# Designing a minibinder against a tRNA methyltransferase

The target was an alphaproteobacterial tRNA (guanine-N(1)-)-methyltransferase, possibly just one domain of it. The site was a β-strand flanked by two helices, and the binder had 70 residues.

Target sequence: MVLKPDVLARAIDHASENDSRPRLLMSPRGKPLTQKRVRELANGSGIIIVCGRFEGVDQRVIDGRDLEEVSIGDYILSGGEPAALILLDAIVRILPGVMGNDLSGLHESFEGGLLEHPHYTRPQIWEDREIPAILTSGNHAAIAKWQREQAEQLTRERRPDLLGKKAEK

Starting binder: QHDPFALRTIFVDPEAGTFVEDDISAAAKAGLVWRVDPFPEGSTPEERRAATLEMMREVRATIRAKREAQ

Modelled complex:
């Protein structure tokens, strides 16, 4: 049975309780979820998440309730619920006091419009592959510069669309 | 003020033309609307972690219940 627009709209109104919190519809037609949007939602006054079958939510409900369509990627899922789980996971990870590290979101991928720089762990040499010497140099300014250059290079190679900010005004 | 941090799950029944809140037995054929509130002011980090874990547990349980009903 398809979700009829009247009952879905009433459920959204009930959940909203006359406040103006964002109302999101998980949809492959939506704008791709960004780390910036996740941060905005996490810092806001709460959210409403609508999950229907991706093909089953009436456009008039979307328009009439100002639903923000959000995509978690270019693929089809069994329903909106798994996508909502991904959204919630992204939000809760950056909430103050939840993960115990409020600074983790400042240096991760997508926080500055760039992909994350490469990371290395122990040991210093693994399968005849060494950690880049700059990273063990103790020169924090040089390390930061290297990390930014790597992030820029990876973004150009893998996600040039993220660099389109230069074309916007 | 802010509402207490809570997850509210609304199951939308298109055949009955109604919806019910937080009744996981309604998970079969239902549409789904979640309401997520912010943490209350003055909540402690321990309270926030506990509420977050409970919220995520409820979300996963709802997803599981919907799949098992199909």
């Amino acid at each position: 049975m398809v979700l009829k627009p009247d009952v879905l709209a009433r459920a959204i109104d009930h959940a909203s309780e006359n406040d103006s919190r964002p109302r999101l519809l998980m949809s492959p037609r939506g704008k791709p979820l960004t780390q910036k949007r996740v941060r905005e939602l996490a810092n806001g006054s709460g959210i409403i998440i609508v999950c229907g079958r991706f093909e089953g939510v009436d456009q008039r409900v979307i328009d009439g309730r100002d639903l923000e369509e959000v995509s978690i990627g270019d693929y089809i899922l069994s329903g909106g619920e798994p996508a909502a789980l991904i959204l919630l996971d992204a939000i809760v990870r950056i909430l103050p006091g939840v993960m115990g590290n409020d600074l983790s979101g400042l240096h991760e991928s997508f926080e500055g419009g760039l992909l994350e720089h490469p990371h290395y762990t122990r040991p210093q040499i693994w399968e005849d592959r060494e950690i880049p010497a700059i990273l063990t140099s103790g020169n924090h300014a040089a390390i930061a510069k290297w990390q930014r250059e790597q992030a820029e290079q990876l973004t150009r190679e893998r996600r040039p669309d993220l660099l389109g900010k230069k074309a916007e005004k | 003020q802010h509402d207490p941090f809570a997850l509210r799950t609304i199951f939308v029944d298109p055949e009955a033309g109604t919806f019910v809140e937080d009744d996981i037995s309604a998970a079969a054929k239902a549409g789904l609307v979640w309401r997520v509130d912010p943490f209350p002011e003055g909540s402690t980090p321990e309270e926030r972690r506990a509420a977050t874990l409970e919220m995520m547990r409820e979300v996963r349980a709802t997803i599981r219940a919907k799949r098992e009903a199909q």

Nobody measured binding here; the structures and outcomes were all computed predictions.

The binder's second strand paired with target I47–C51. Its first strand and the following loop covered the target's N-terminal helix, while its second helix lay against target E81–V92. Each round edited the best design so far, called the reference. Residues belong to the binder unless labelled as the target's.

## The strand pairing and the loop beside it

Round 1 tried R35V/V36I, with which the binder was predicted to bind just as before. On the second strand, V35 gave up the arginine's salt bridges to target E17 and D19 but still touched target A15 and I48. I36 kept the backbone pairing and reached target L88. Those salt bridges may have been dispensable, or offset by new packing. Neither edit was kept.

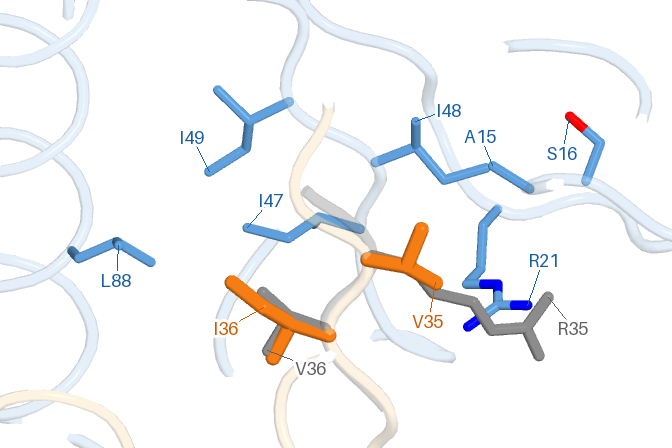
R35V/V36I near target A15, I47 and L88, with old side chains in gray, new ones in orange and target residues in blue. Each close-up shows one of several predicted models, with close polar atoms joined by dashes; some don't hold up in repeat predictions, and the text doesn't count them.

Carrying E21S/R67Q in round 2, the binder was severely impaired in predicted binding. Loop residue E21 had hydrogen-bonded to target H14, while R67, on the second helix, only grazed target S78. Serine may have been too short to reach the histidine, but the variant could not be placed reliably enough to tell.

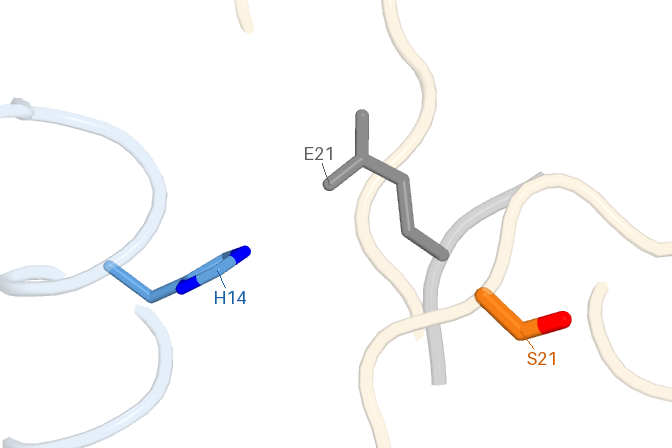
E21S beside target H14.

When it came to G17D/T18D in round 3, predicted binding got better. G17 had offered only a backbone hydrogen bond to target R10, and T18 hardly reached target V7. D17 kept that bond and added a salt bridge to target K4, while D18 formed one with target R10. An acidic loop plausibly suited this basic patch, and the pair entered the reference.

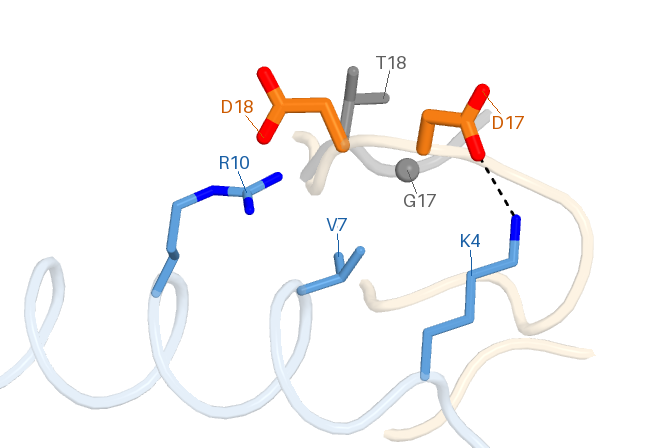
G17D/T18D with target K4, V7 and R10.

When F19R/K66R was introduced in round 4, modelled binding declined sharply. F19 had rested on target R10, A11 and H14, and K66, on the second helix, had paired with target E81. No dependable pose emerged. Swapping a hydrophobic ring for a positive charge beside target R10 seemed the likelier problem, though the edits were not separated.

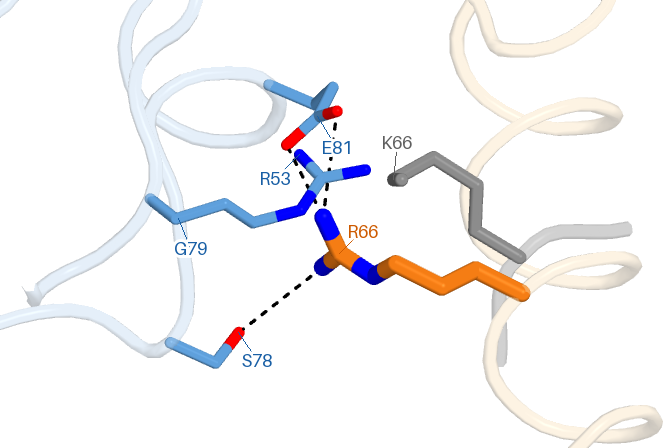
K66R near target R53 and E81.

## The second strand

Round 5 suggested that, should L32Y/K66R be adopted, the target would be held far more weakly. Y32 retained the leucine's backbone bond to target C51 and its contact with target E81, and R66 preserved the salt bridge to that glutamate. V59 moved from target L88 to L85, and E15 left target M1, but these small changes did not explain the drop.

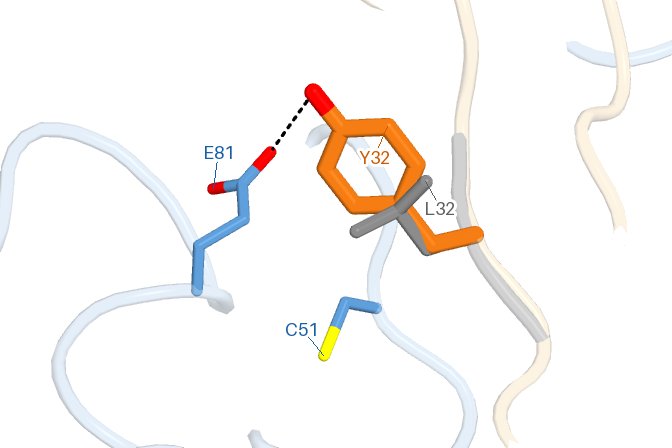
L32Y with target C51 and E81.

In round 6, the G31K/L32Y variant's predicted affinity sank far below the reference. G31 had only skimmed target L3 and C51, next to where L32 joined the sheet, and the variant had no convincing placement. Two poor results with L32Y hinted that tyrosine fitted badly there, although replacing a flexible glycine could also have hurt.

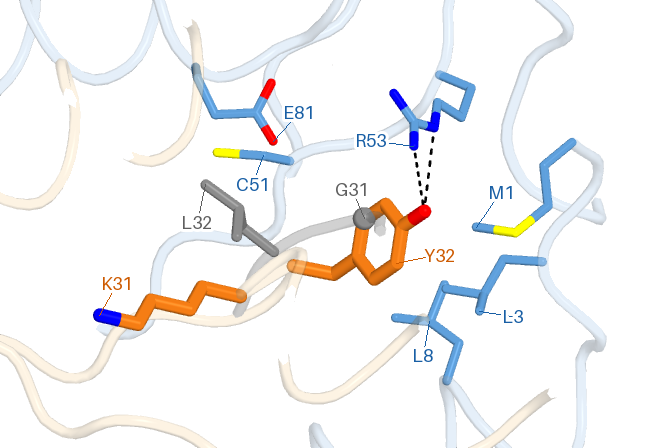
G31K/L32Y near target L3, C51 and E81.

With V33I/W34I in round 7, the binder was expected to bind less avidly. I33 added target A11 and V50 to the valine's contact with target I12. I34 kept its backbone bond to target I49 but lost the tryptophan's packing against target C51 and A84. In this pose, the smaller side chain may have left a gap. The reference stayed unchanged.

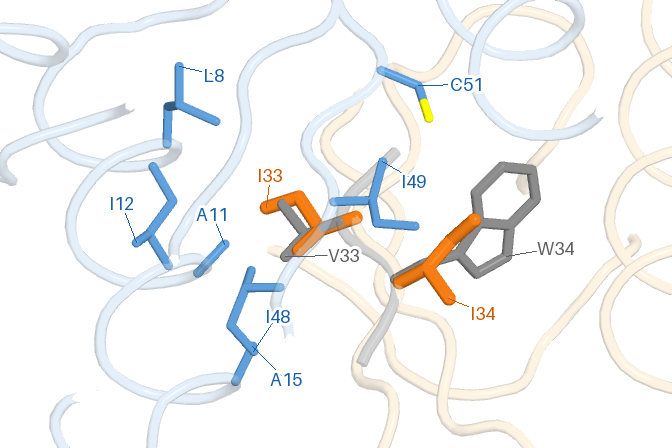
V33I/W34I among target A11, I12, I49 and C51.

Carrying V33I/D37L in round 8, the binder was improved in predicted binding, and its pose shifted. V33 had touched target I12, and D37 had formed a salt bridge with target R21. Now I33 bonded through its backbone to target C51, and L37 paired with and packed against target I47. Those pairings had belonged to positions 32 and 36, so the strand had slipped by one residue.

Neighbouring side chains along a strand point opposite ways, so the slip changed their surroundings: W34 now faced target I12, I48, V50 and L67. The new register may have suited the hydrophobic strand better. Both edits were carried forward.

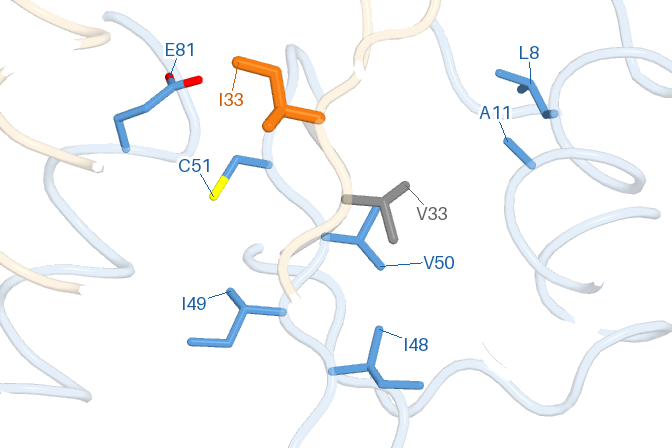
V33I beside target I49, V50 and C51.

As for W34I/K66R in round 9, computed binding got better. I34 sat against target A11, I12 and V50, perhaps fitting this space more easily than the bulky tryptophan. R66 kept the salt bridge to target E81 and lay against target R53 despite their like charges, while G31 gained a backbone bond to that arginine. Both edits had appeared in weaker variants before the slip, so context probably mattered. This became the reference.

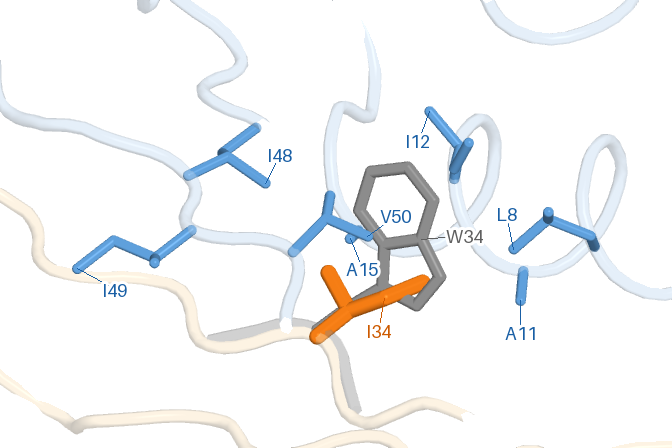
W34I with target A11, I12 and V50.

## The second helix and the interface edges

When R48N/V59I was introduced in round 10, predicted binding held steady. On the second helix, N48 lost the arginine's hydrogen bonds to the backbone of target A42 and G44 and only brushed target L95. I59 touched target E81 and L85, as valine had. The arginine's bonds seemed to add little, and neither edit was retained.

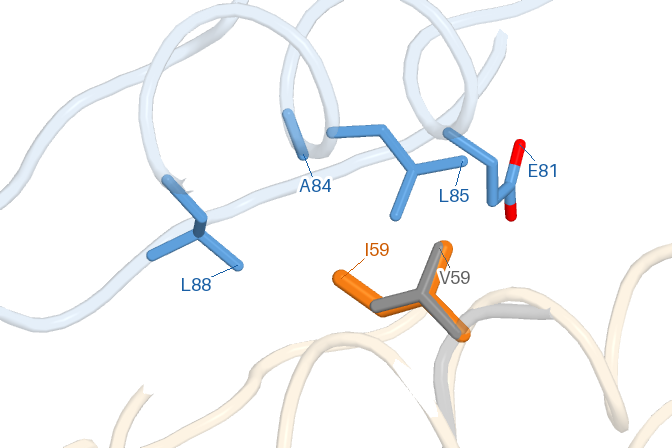
V59I near target E81 and L85.

Round 11 predicted a much weaker hold on the target should R8H/F39S be adopted. On the first strand, R8 had hydrogen-bonded to target H14 and A15 and formed a salt bridge with target E17. F39 had covered the target's A42–G46 turn. Shortening both could have removed separate anchors, but without a trustworthy pose the cause stayed open.

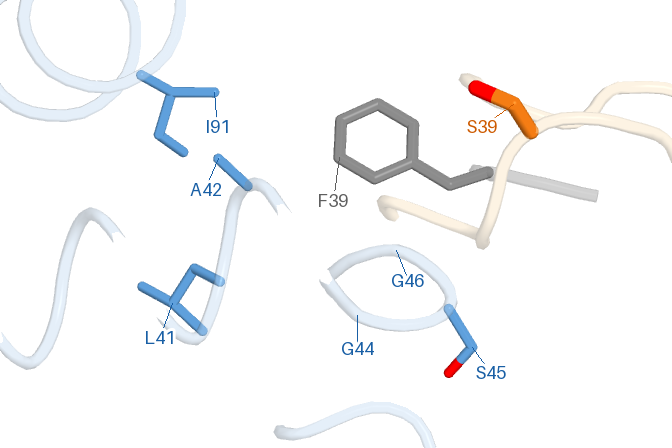
F39S, laid onto the earlier design's pose, near target A42, G44, S45 and G46.

The A28R/R66E variant's predicted affinity stayed level with the reference in round 12. On the first helix, A28 had grazed target R53, and R28 found no lasting partner. E66 traded the salt bridge with target E81 for one with target R53, while R35 picked up target E81. With both charges nearby, position 66 apparently accepted either sign. The reference stood.

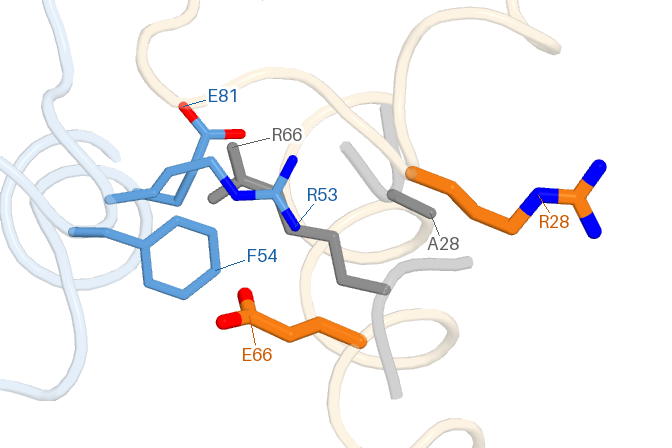
A28R/R66E with target R53, F54 and E81.

With E15A/F39Q in round 13, the binder was modelled as binding much as before. Loop residue E15 had scarcely touched target K4, and A15 made no stable contact. Q39 still lay on target S45 and G46 and hydrogen-bonded to the backbone of target L41 and G44. A polar side chain able to reach the turn could seemingly replace the ring, but the pair was not kept.

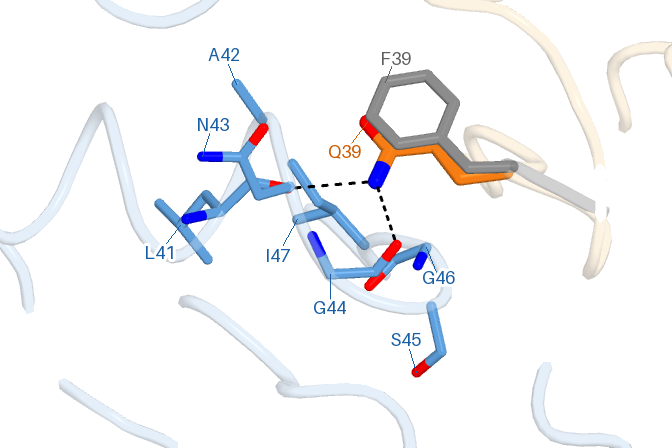
F39Q beside target L41, G44, S45 and G46.

## Loops and side chains around the sheet

Carrying A16V/F19L in round 14, the binder was essentially unchanged in predicted binding. V16 remained at the fringe, near target V7. L19 kept the phenylalanine's packing on target A11 and H14 but lost target R10, and D17 switched its salt bridge from target K4 to R10. Aromaticity looked optional at position 19. Neither edit went forward.

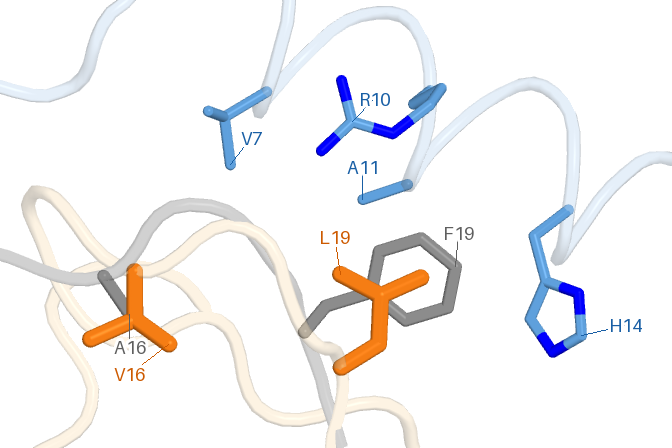
A16V/F19L with target V7, R10, A11 and H14.

When it came to A30S/L37Y in round 15, expected binding got worse. Loop residue A30 had only brushed target R53, and S30 made no persistent contact. Y37 kept the leucine's contacts with target I47 and reached target L88, while V36 lost target I48. The larger ring may have disturbed the strand, though the contacts did not settle it.

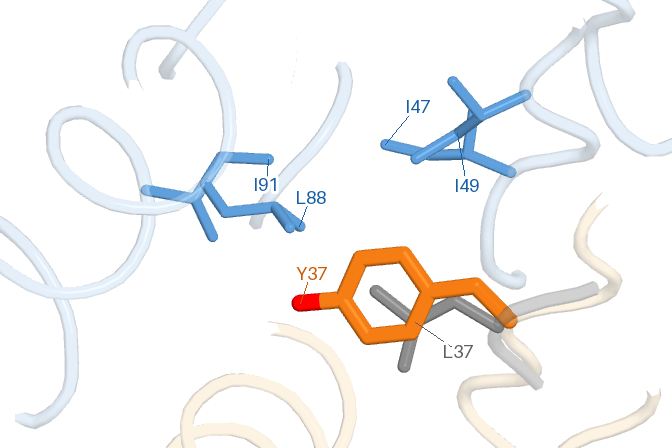
L37Y near target I47 and L88.

When F19W/K29M was introduced in round 16, computed binding held steady. W19 covered target R10, A11 and H14 just as phenylalanine had, and position 29, on the first helix, had no regular partner either way. Extra bulk apparently bought nothing, so the reference remained.

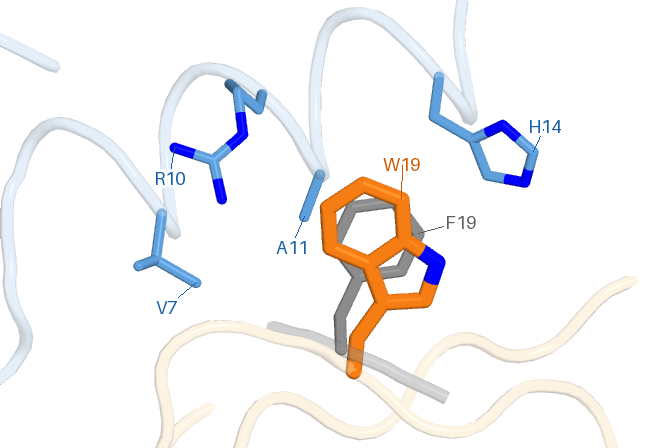
F19W against target R10, A11 and H14.

Round 17 indicated that adopting R8Y/M56N would leave the target more weakly held. Y8 kept a hydrogen bond to the backbone of target A15 but lost the arginine's bonds to target H14 and E17. On the second helix, N56 hardly reached target L85, L88 and D89, where methionine had packed. Either loss could have mattered, although this was the second weaker variant lacking R8.

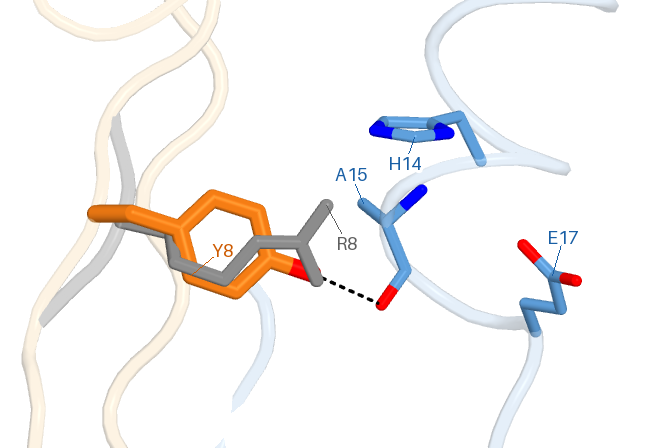
R8Y with target H14, A15 and E17.

In round 18, the A28L/R66K variant's affinity probably stayed level with the reference. L28 lost the alanine's faint contact with target R53. K66 also left that residue, as did the G31 backbone, but the salt bridge to target E81 survived. Contact with target R53 seemed dispensable, and the edits were set aside.

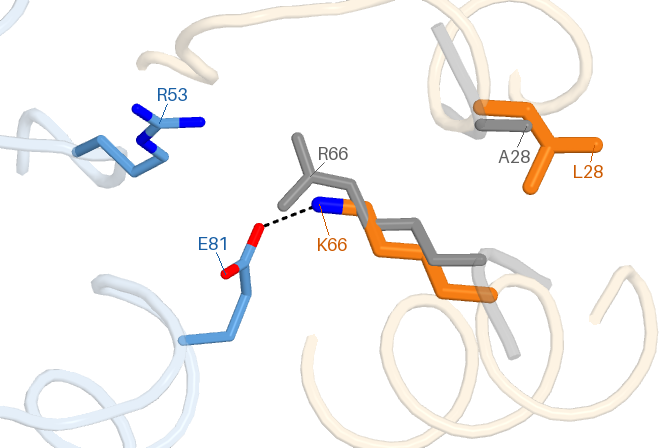
A28L/R66K with target R53 and E81.

With E15L/R66K in round 19, the binder was predicted to bind about as before. L15 lost the glutamate's marginal contact with target K4, and K66 again kept target E81 while releasing target R53. This suggested that W34I had contributed more than K66R in round 9, though it was never tested alone. Neither edit was adopted.

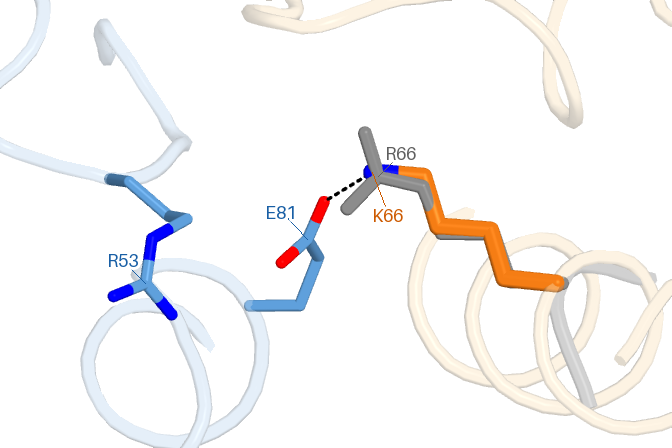
R66K beside target R53 and E81.

## What this target wants

The best design came from round 9 and carried G17D/T18D/V33I/W34I/D37L/K66R. Its predicted binding was far better than the starting binder's, with a confidently modelled interface.

Final binder: QHDPFALRTIFVDPEADDFVEDDISAAAKAGLIIRVLPFPEGSTPEERRAATLEMMREVRATIRARREAQ

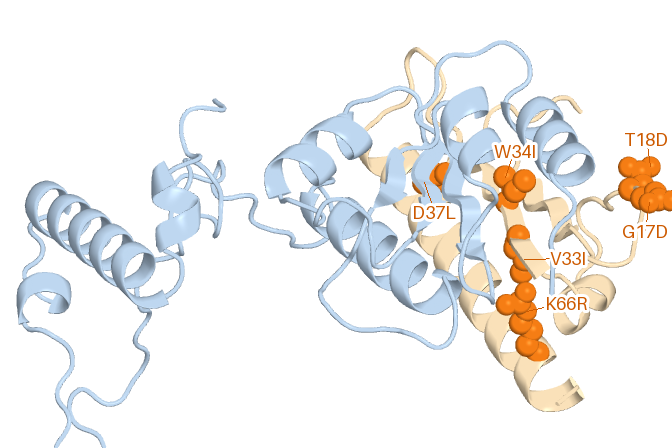
The final complex, with the target in pale blue, the binder in pale orange and side chains that differ from the start as orange spheres.

The predictions favored a strand whose backbone paired with target C51, I49 and I47 through positions 33, 35 and 37, with aliphatic side chains at 32–34, 36 and 37. Beside the target's N-terminal helix, they favored acidic residues at 17 and 18 for target K4 and R10, a hydrophobic residue at 19, and retention of R8 and E21 near target H14. On the other flank, the best design laid T52, M55, M56 and V59 across the target's L85–V92 surface.

Positions 15, 16, 28, 29 and 66 appeared tolerant, and 39 accepted phenylalanine or glutamine. Since edits always came in pairs, the warnings were tentative: the predictions argued against tyrosine at 32 or 37, arginine at 19, replacing R8, and short polar side chains at 21, 39 or 56.